The target is an anticodon-binding domain-containing protein from Verrucomicrobiota. The site of interest spans helices, neighbouring strands and the loops around them.

Target sequence: MFSPRFRIEHYAGNFPLWLAPDQVRVITLNDDEALINYAKPIVAELRANMVRVDADYSATPFKAKISNAEQLRIHTMLVIGGRDMEAGQVSVRLHHGGPQGAKPKAEVVAEILAAIKERRA

The binder is a 125-residue nanobody, starting from: EVQLVESGGGLVQPGGSLRLSCAASGFTFSSYSMSWVRQAPGKGLEWVATIYGPSGSGYYVDSVKGRFTISRDNAKKSLYLQMNSLRAEDTAVYYCARDDPSYENYSDYLYYPHRGQGTLVTVSS

Computed backbone of the complex, before any changes:
């Protein structure tokens, strides 16, 4: 099925990651340069592997960043605070699955790429 | 015991205004950030606005910026939401909620174990 209308109707707008128009957003808790520098390689790796990814590095409070991503139906949110950075982790949120906890960044990237390659639901 | 009691909901036409109030008791009100969250019929919770600390600024979900204003009166232990230029999409039950500083995972931004019973806002012509 190749039609955009079929994909929307079949999934009721809740696309699996591989079909999602907006796959991943990386969100820093604030605009601290250390957080942003930690986040940029993650975005670059995902983008190099053809993931539809963007980032919110703004000074906007983090609840507003996450709420905006939810309203835009971003499939996967990678939220990064100081504790995540110190531990080499990211906090994962799924639009339809909610918070998934903090996980090692390499593990999260690998899981995103595998889920897309395998066309997981 | 933490108690939060919302009021001020009702039926209003598009473009209209309402002011929600929340009476708080059972905790040191001025020590906590406070939020409004809402739930449209058949939908999950949505964060609307948060006001920091004793006199912090408020911040808002993008869809209500410029239309809604969160405020607080620490002496009266009260939280408010002024809602202007209301739209049909604002129809929801609105909950007053206390932000708890104990959550360990930033991605769980809708964790509100202390919230009131809600007050219904219906925006309809």
């Amino acid at each position: 099925m190749f039609s955009p209308r079929f994909r929307i109707e079949h999934y009721a707008g809740n696309f699996p990651l591989w079909l999602a128009p907006d796959q991943v957003r990386v969100i820093t808790l604030n605009d601290d340069e250390a957080l942003i520098n930690y986040a940029k390689p993650i975005v670059a790796e995902l983008r190099a592997n053809m993931v539809r990814v963007d980032a919110d590095y703004s000074a906007t409070p983090f609840k507003a960043k996450i709420s905006n991503a939810e309203q835009l139906r971003i499939h996967t949110m990678l939220v990064i605070g100081g504790r995540d950075m110190e531990a080499g982790q990211v906090s994962v949120r799924l639009h339809h699955g909610g918070p998934q906890g903090a996980k090692p960044k390499a593990e999260v990237v690998a899981e995103i790429l595998a889920a897309i390659k395998e066309r997981r639901a | 015991e933490v108690q939060l009691v919302e009021s001020g909901g009702g039926l209003v036409q598009p473009g209209g205004s309402l002011r929600l109030s929340c009476a708080a008791s059972g905790f040191t009100f001025s020590s906590y950030s406070m939020s409004w969250v809402r739930q449209a019929p058949g939908k999950g919770l949505e964060w609307v606005a948060t006001i920091y600390g004793p006199s912090g600024s408020g911040y808002y979900v993008d869809s209500v910026k410029g239309r809604f204003t969160i405020s607080r009166d620490n002496a009266k232990k009260s939280l408010y939401l002024q809602m202007n230029s209301l739209r049909a999409e604002d129809t929801a039950v609105y909950y007053c909620a206390r932000d708890d500083p104990s959550y360990e995972n930033y991605s769980d931004y809708l964790y509100y174990p202390h919230r009131g019973q809600g007050t219904l806002v219906t925006v309809s012509s």

Numbering runs sequentially along each chain, with no antibody scheme. One part of the target site is a loop and helix from T60 to Q71; the other includes L29, the stretch from V79 to D84, and strand residues such as S91, R93 and P99. All structures and binding changes here are computed, not measured. Each design is compared with the working design, the best so far.

Is P101I, in the binder's CDR3 loop, a good or bad idea for binding? The starting nanobody cannot be placed reliably on the target, so the proline's contacts are unknown. A good idea: predicted affinity rises greatly, and this becomes the working design. I101 rests against target F62, and probably helps by giving that ring a hydrophobic partner, though removing proline may also free the loop.

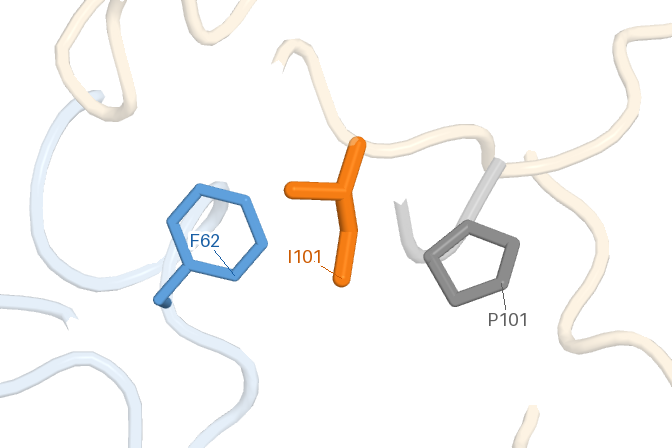
P101I beside target F62, with the old side chain gray, the new one orange and the target blue. These views use one predicted model apiece and draw its polar contacts as dashes; some don't hold up in repeat predictions, and the text doesn't count them.

Binder D100 makes a backbone hydrogen bond to target K63. Does the D100N variant bind less well? Yes, far less well in the prediction, and no dependable pose remains. Asparagine has nearly the same shape, so the negative charge may matter beside the lysine.

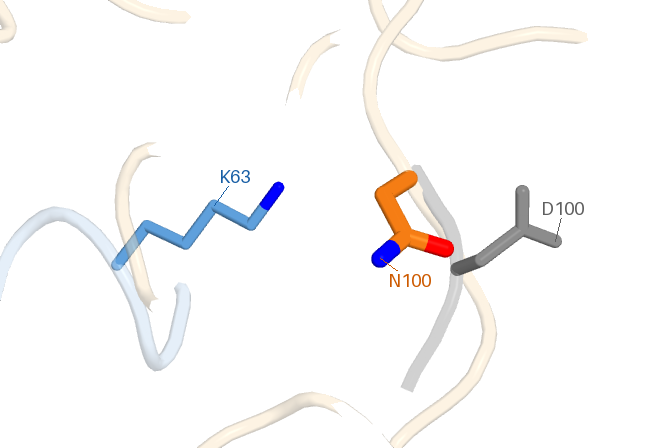
D100N with target K63.

Y52, in CDR2, touches target P61 and hydrogen-bonds to the backbone of A59, while Y111, in CDR3, makes a backbone hydrogen bond to target K63. Does Y52A/Y111D make the binder stick better? No, modelled binding is much worse. Alanine only grazes P61, D111 keeps the backbone bond, and binder Y106 trades target G81 and R83 for F62. This design cannot separate the two replacements' effects.

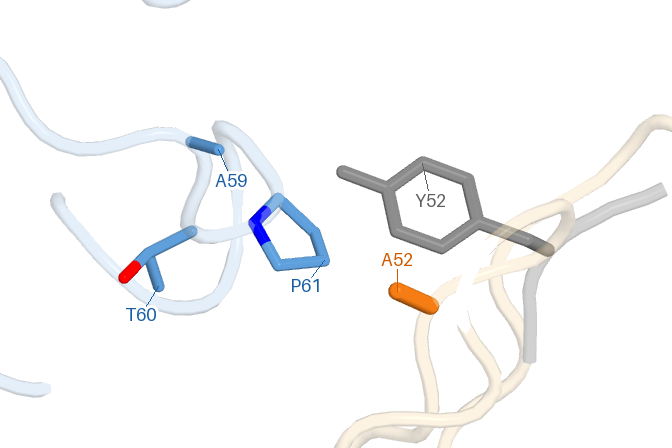
Y52A with target A59, T60 and P61.

Y106, in CDR3, lies against target L29, V79, G81, R83 and D84, with hydrogen bonds to R83 and S91. Does Y106R bind more tightly or more loosely? Far more loosely, the model predicts, with no clear placement. Arginine removes a well-surrounded ring and brings positive charge near R83, both plausible costs.

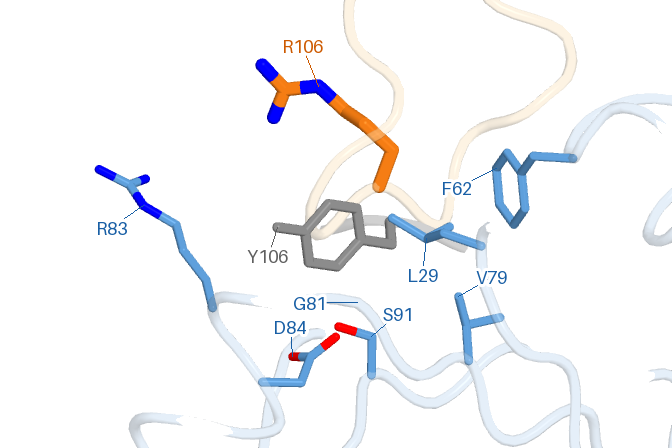
Y106R among target L29, V79, G81, R83, D84 and S91.

How does Y52T, replacing the tyrosine that meets target A59 and P61, affect the bound state? The modelled complex is stabilised, and Y52T joins the working design. Threonine keeps the P61 contact without the A59 bond, and binder framework residue D62 gains a backbone hydrogen bond to target Q71. A smaller side chain may let the nanobody seat more comfortably.

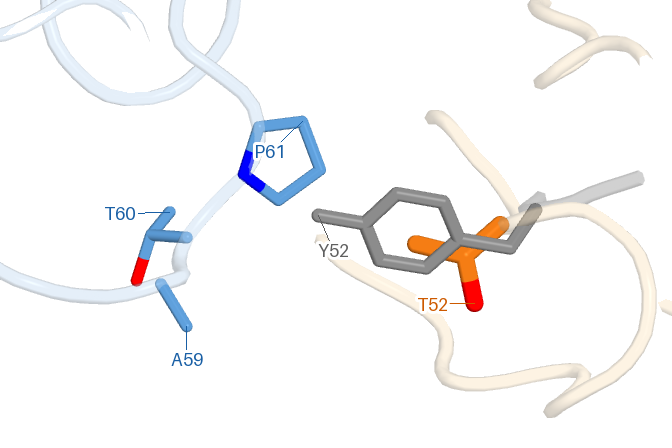
Y52T beside target A59, T60 and P61.

Y109, in CDR3, spans target K63, I66, S67 and E70 on the helix and R93 on a strand. Is Y109F likely to strengthen binding? No, it is predicted to weaken it greatly. The pose moves, F109 touches only target F62 and K63, and binder D100 and I101 lose their hold on those residues. Only a hydroxyl is removed, suggesting that it helps position the ring among polar neighbours.

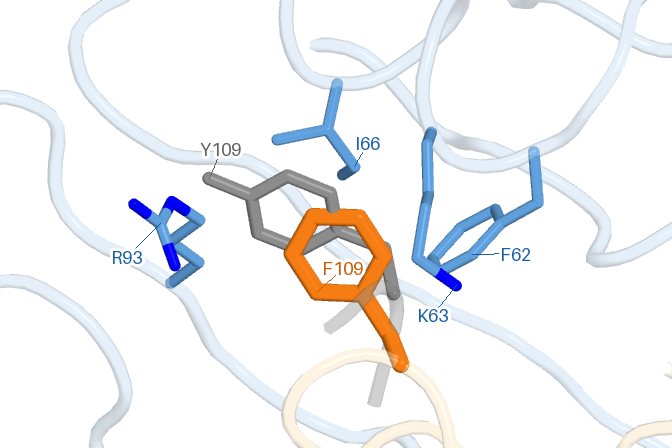
Y109F with target F62, K63, I66 and R93.

What about Y111D alone, at the residue whose backbone bonds to target K63: good idea or bad? Bad, as computed binding drops sharply. D111 finds no lasting contact, the nanobody shifts, and binder I101 leaves target F62. Although the original bond uses the backbone, the side chain may help hold the loop in shape.

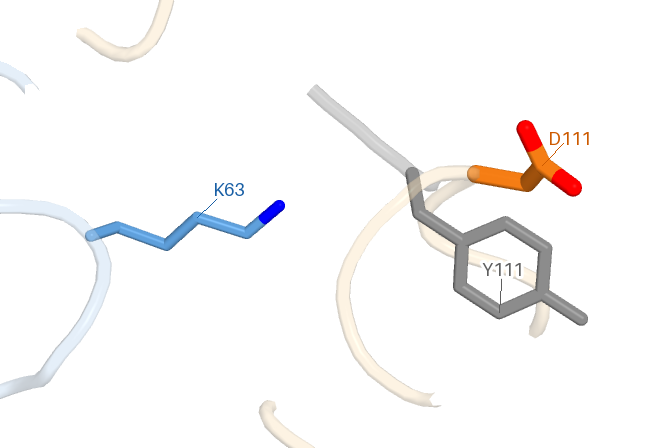
Y111D with target K63.

Y109E puts an acid where tyrosine bridges the target helix and R93. Does this design bind less well? Yes, predicted binding is far weaker, and the model cannot settle on a pose. Glutamate might seem suited to target K63 and R93, but it probably cannot replace the ring's packing and may repel E70.

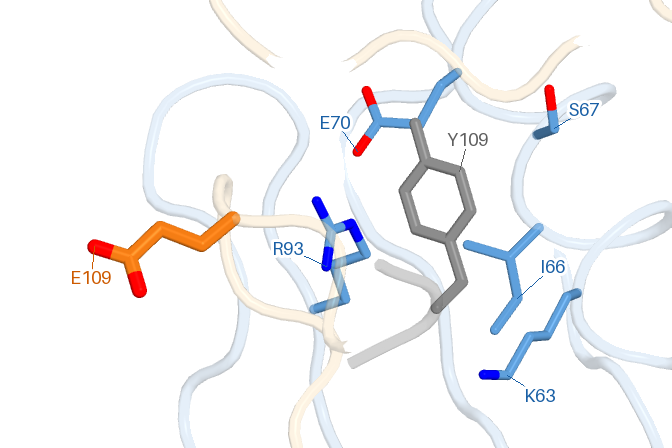
Y109E with target K63, I66, S67, E70 and R93.

Does Y109M, exchanging that same bridging tyrosine for a flexible hydrophobic chain, make the binder stick better? No, it makes modelled binding worse. Methionine retains target K63, I66, S67 and R93 but misses E70. It seems to fill some of the space while lacking tyrosine's polar tip.

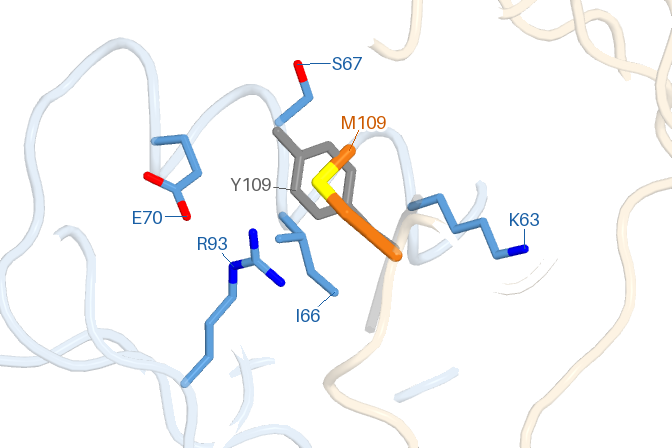
Y109M against target K63, I66, S67, E70 and R93.

Binder T52 rests on target P61, and binder D100 bonds to target K63. Is T52H/D100N tighter or looser than the working design? Much looser by prediction, with no trustworthy pose. D100N is already very damaging alone, so this says little about histidine.

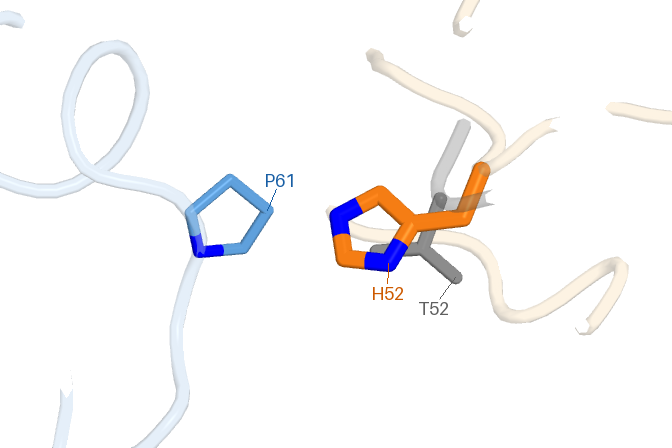
T52H beside target P61.

D99, in CDR3, only brushes target K63, whereas binder Y109 lies along the helix and R93. What does D99N/Y109I do to the bound state? The predicted complex is heavily destabilised and has no well-defined arrangement. Short, branched isoleucine may be unable to span tyrosine's contacts, but losing the charge of D99 could also contribute.

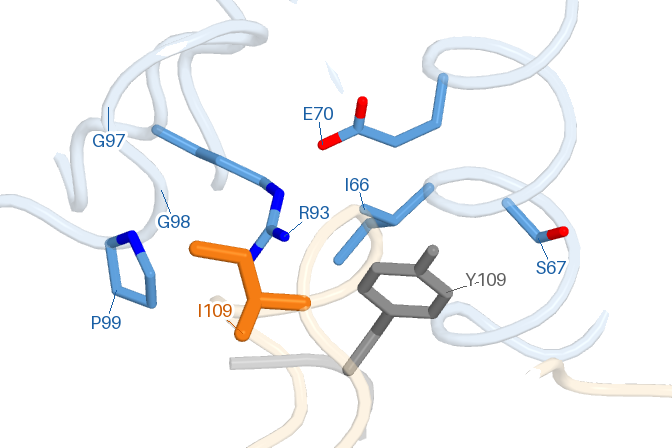
Y109I with target I66, S67, E70, R93 and P99.

In CDR3, Y103 leans on target R83, while S107 meets target V79, S91 and R93 and hydrogen-bonds to V92 and R93. Is Y103E/S107K likely to strengthen binding? No, a large loss is expected. K107 forms a salt bridge with target D84, and E103 reaches target L29 and G82, but the pose changes and binder D62, D100 and Y106 lose hydrogen bonds. The new contacts apparently do not repay the disturbed fit, and either replacement could be responsible.

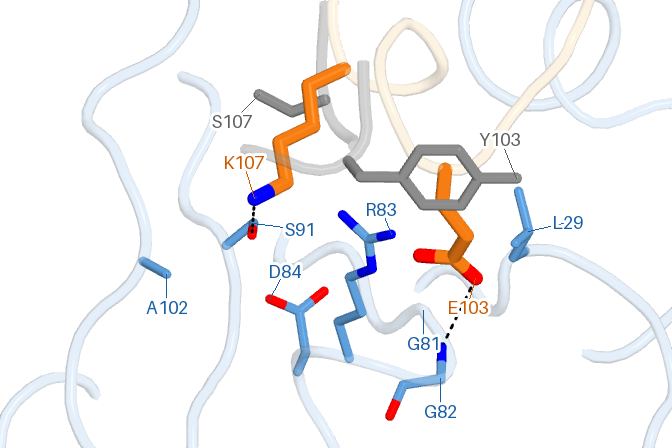
Y103E/S107K among target L29, G82, R83, D84 and S91.

Neither S33 in CDR1 nor P54 in CDR2 touches the target consistently. Is S33N/P54S a good or bad idea? Good: predicted affinity rises, and both replacements enter the working design. N33 just skims target P61 and S54 makes no regular contact, so the contacts do not explain the gain or show which replacement supplies it.

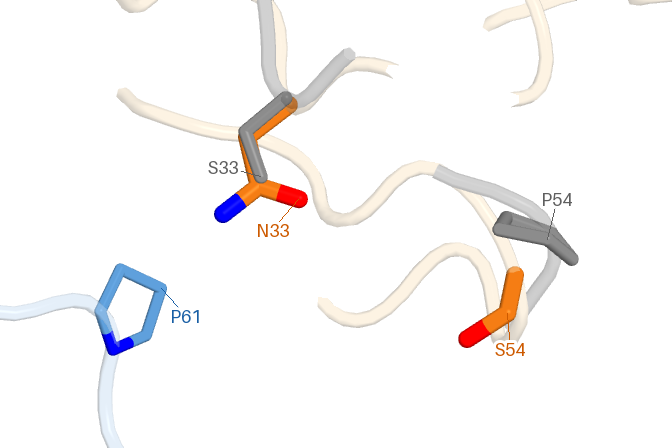
S33N/P54S with target P61.

D108, in CDR3, sits against target P99. Does D108S bind less well? Yes, the model expects weaker binding. Serine makes only glancing contact with target R93 and P99. Reduced packing, or the loss of negative charge near the arginine, could account for this.

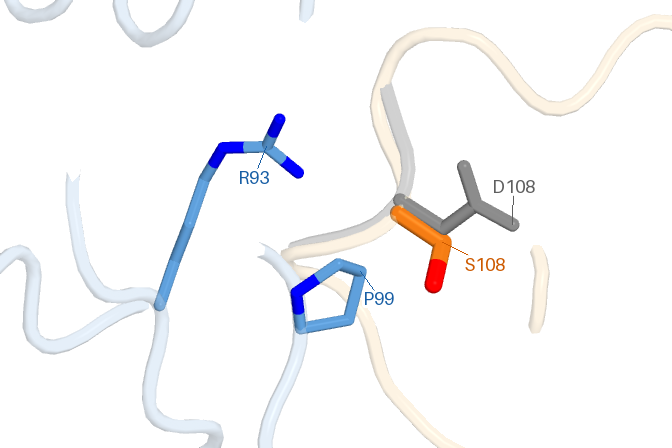
D108S with target R93 and P99.

Does Y111W, enlarging the residue that bonds through its backbone to target K63, improve the grip? No, predicted binding stays roughly where it is, and the working design keeps tyrosine. The backbone bond survives, and another aromatic ring presumably supports the loop about as well.

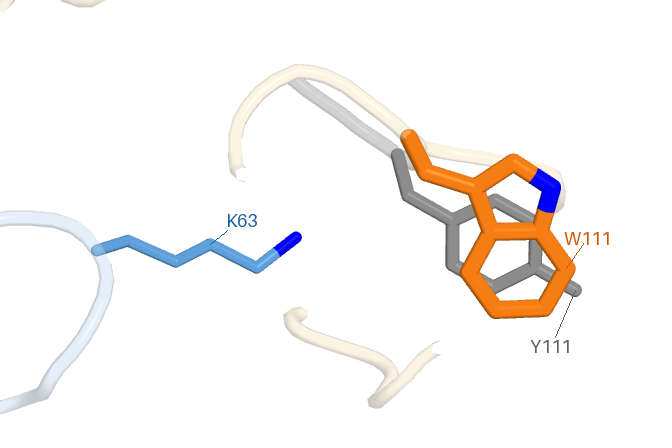
Y111W with target K63.

And with Y111E at that same contact with target K63, is binding tighter or looser? Far looser, according to the model. The backbone bond persists, but the nanobody repositions, separating binder D62 from target Q71 and binder Y103 from target R83. Together with aspartate and tryptophan, this suggests that the position needs aromatic bulk, tolerates negative charge poorly, or both.

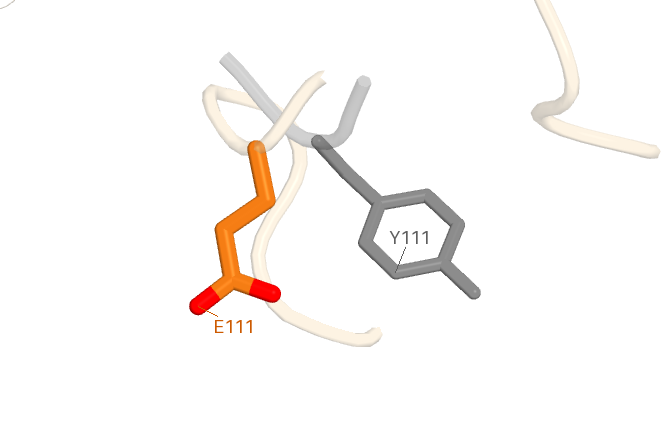
Y111E, with no target residue near enough to be drawn.

How does Y109W, a larger ring in place of the tyrosine between the target helix and R93, affect the bound state? It is strongly destabilised in the prediction. Tryptophan touches target K63, I66, S67 and R93 and adds a backbone hydrogen bond to K63, but loses E70. The position appears to need tyrosine's particular shape and hydroxyl.

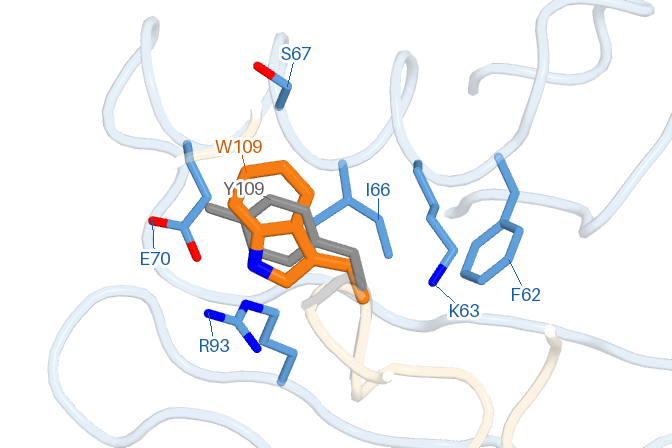
Y109W among target F62, K63, I66, S67, E70 and R93.

Binder S107 nestles against target V79, S91 and R93 and bonds to the backbone of V92. Is S107G likely to strengthen binding? No, it is predicted to be about neutral, and serine stays. Glycine keeps only the backbone bond to target R93, while binder N105 and Y106 gain contacts with target P99 and S91 respectively, which may compensate.

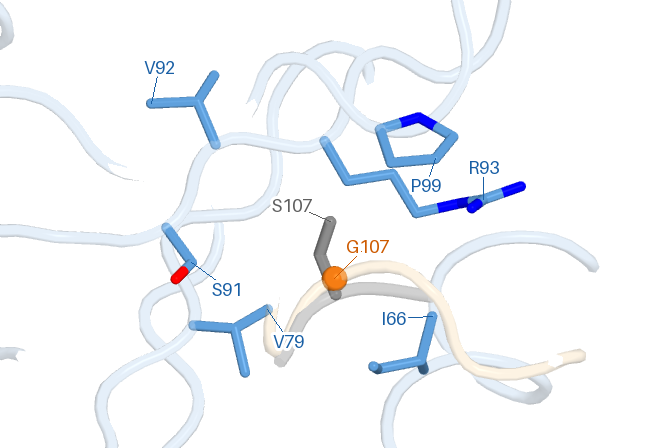
S107G with target V79, S91, V92, R93 and P99.

The best design of the series carries S33N/Y52T/P54S/P101I. It has a confidently modelled interface and is predicted to bind far better than the start.

Final sequence: EVQLVESGGGLVQPGGSLRLSCAASGFTFSSYNMSWVRQAPGKGLEWVATITGSSGSGYYVDSVKGRFTISRDNAKKSLYLQMNSLRAEDTAVYYCARDDISYENYSDYLYYPHRGQGTLVTVSS

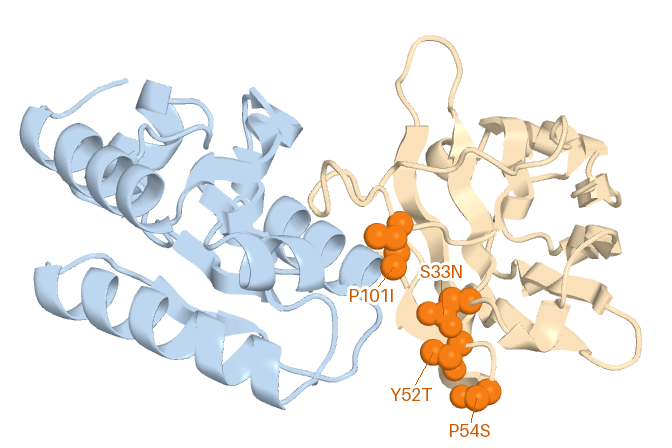
The final complex, with the target pale blue, the binder pale orange and the side chains that differ from the start as orange spheres.

Against this target, the predictions favor a binder whose CDR3 covers both parts of the site. They favor hydrophobic isoleucine at 101 against target F62, tyrosine at 106 among target L29, V79 and R83, and tyrosine at 109 between the helix and R93, where no alternative tried comes close to replacing it without cost. Aspartate is preferred at binder 100 and 108, near target K63 and P99, and an aromatic residue at 111, while 107 accepts serine or glycine. Outside CDR3, compact threonine at 52 suits target P61, N33 and S54 are favored as a pair, and binder W47, Y59, V61 and D62 line the target from T60 to Q71.

The predictions argue against proline at binder 101, asparagine at 100, arginine at 106, acids at 111, and even closely related rings at 109. They also warn against gaining a salt bridge at the price of the existing pose.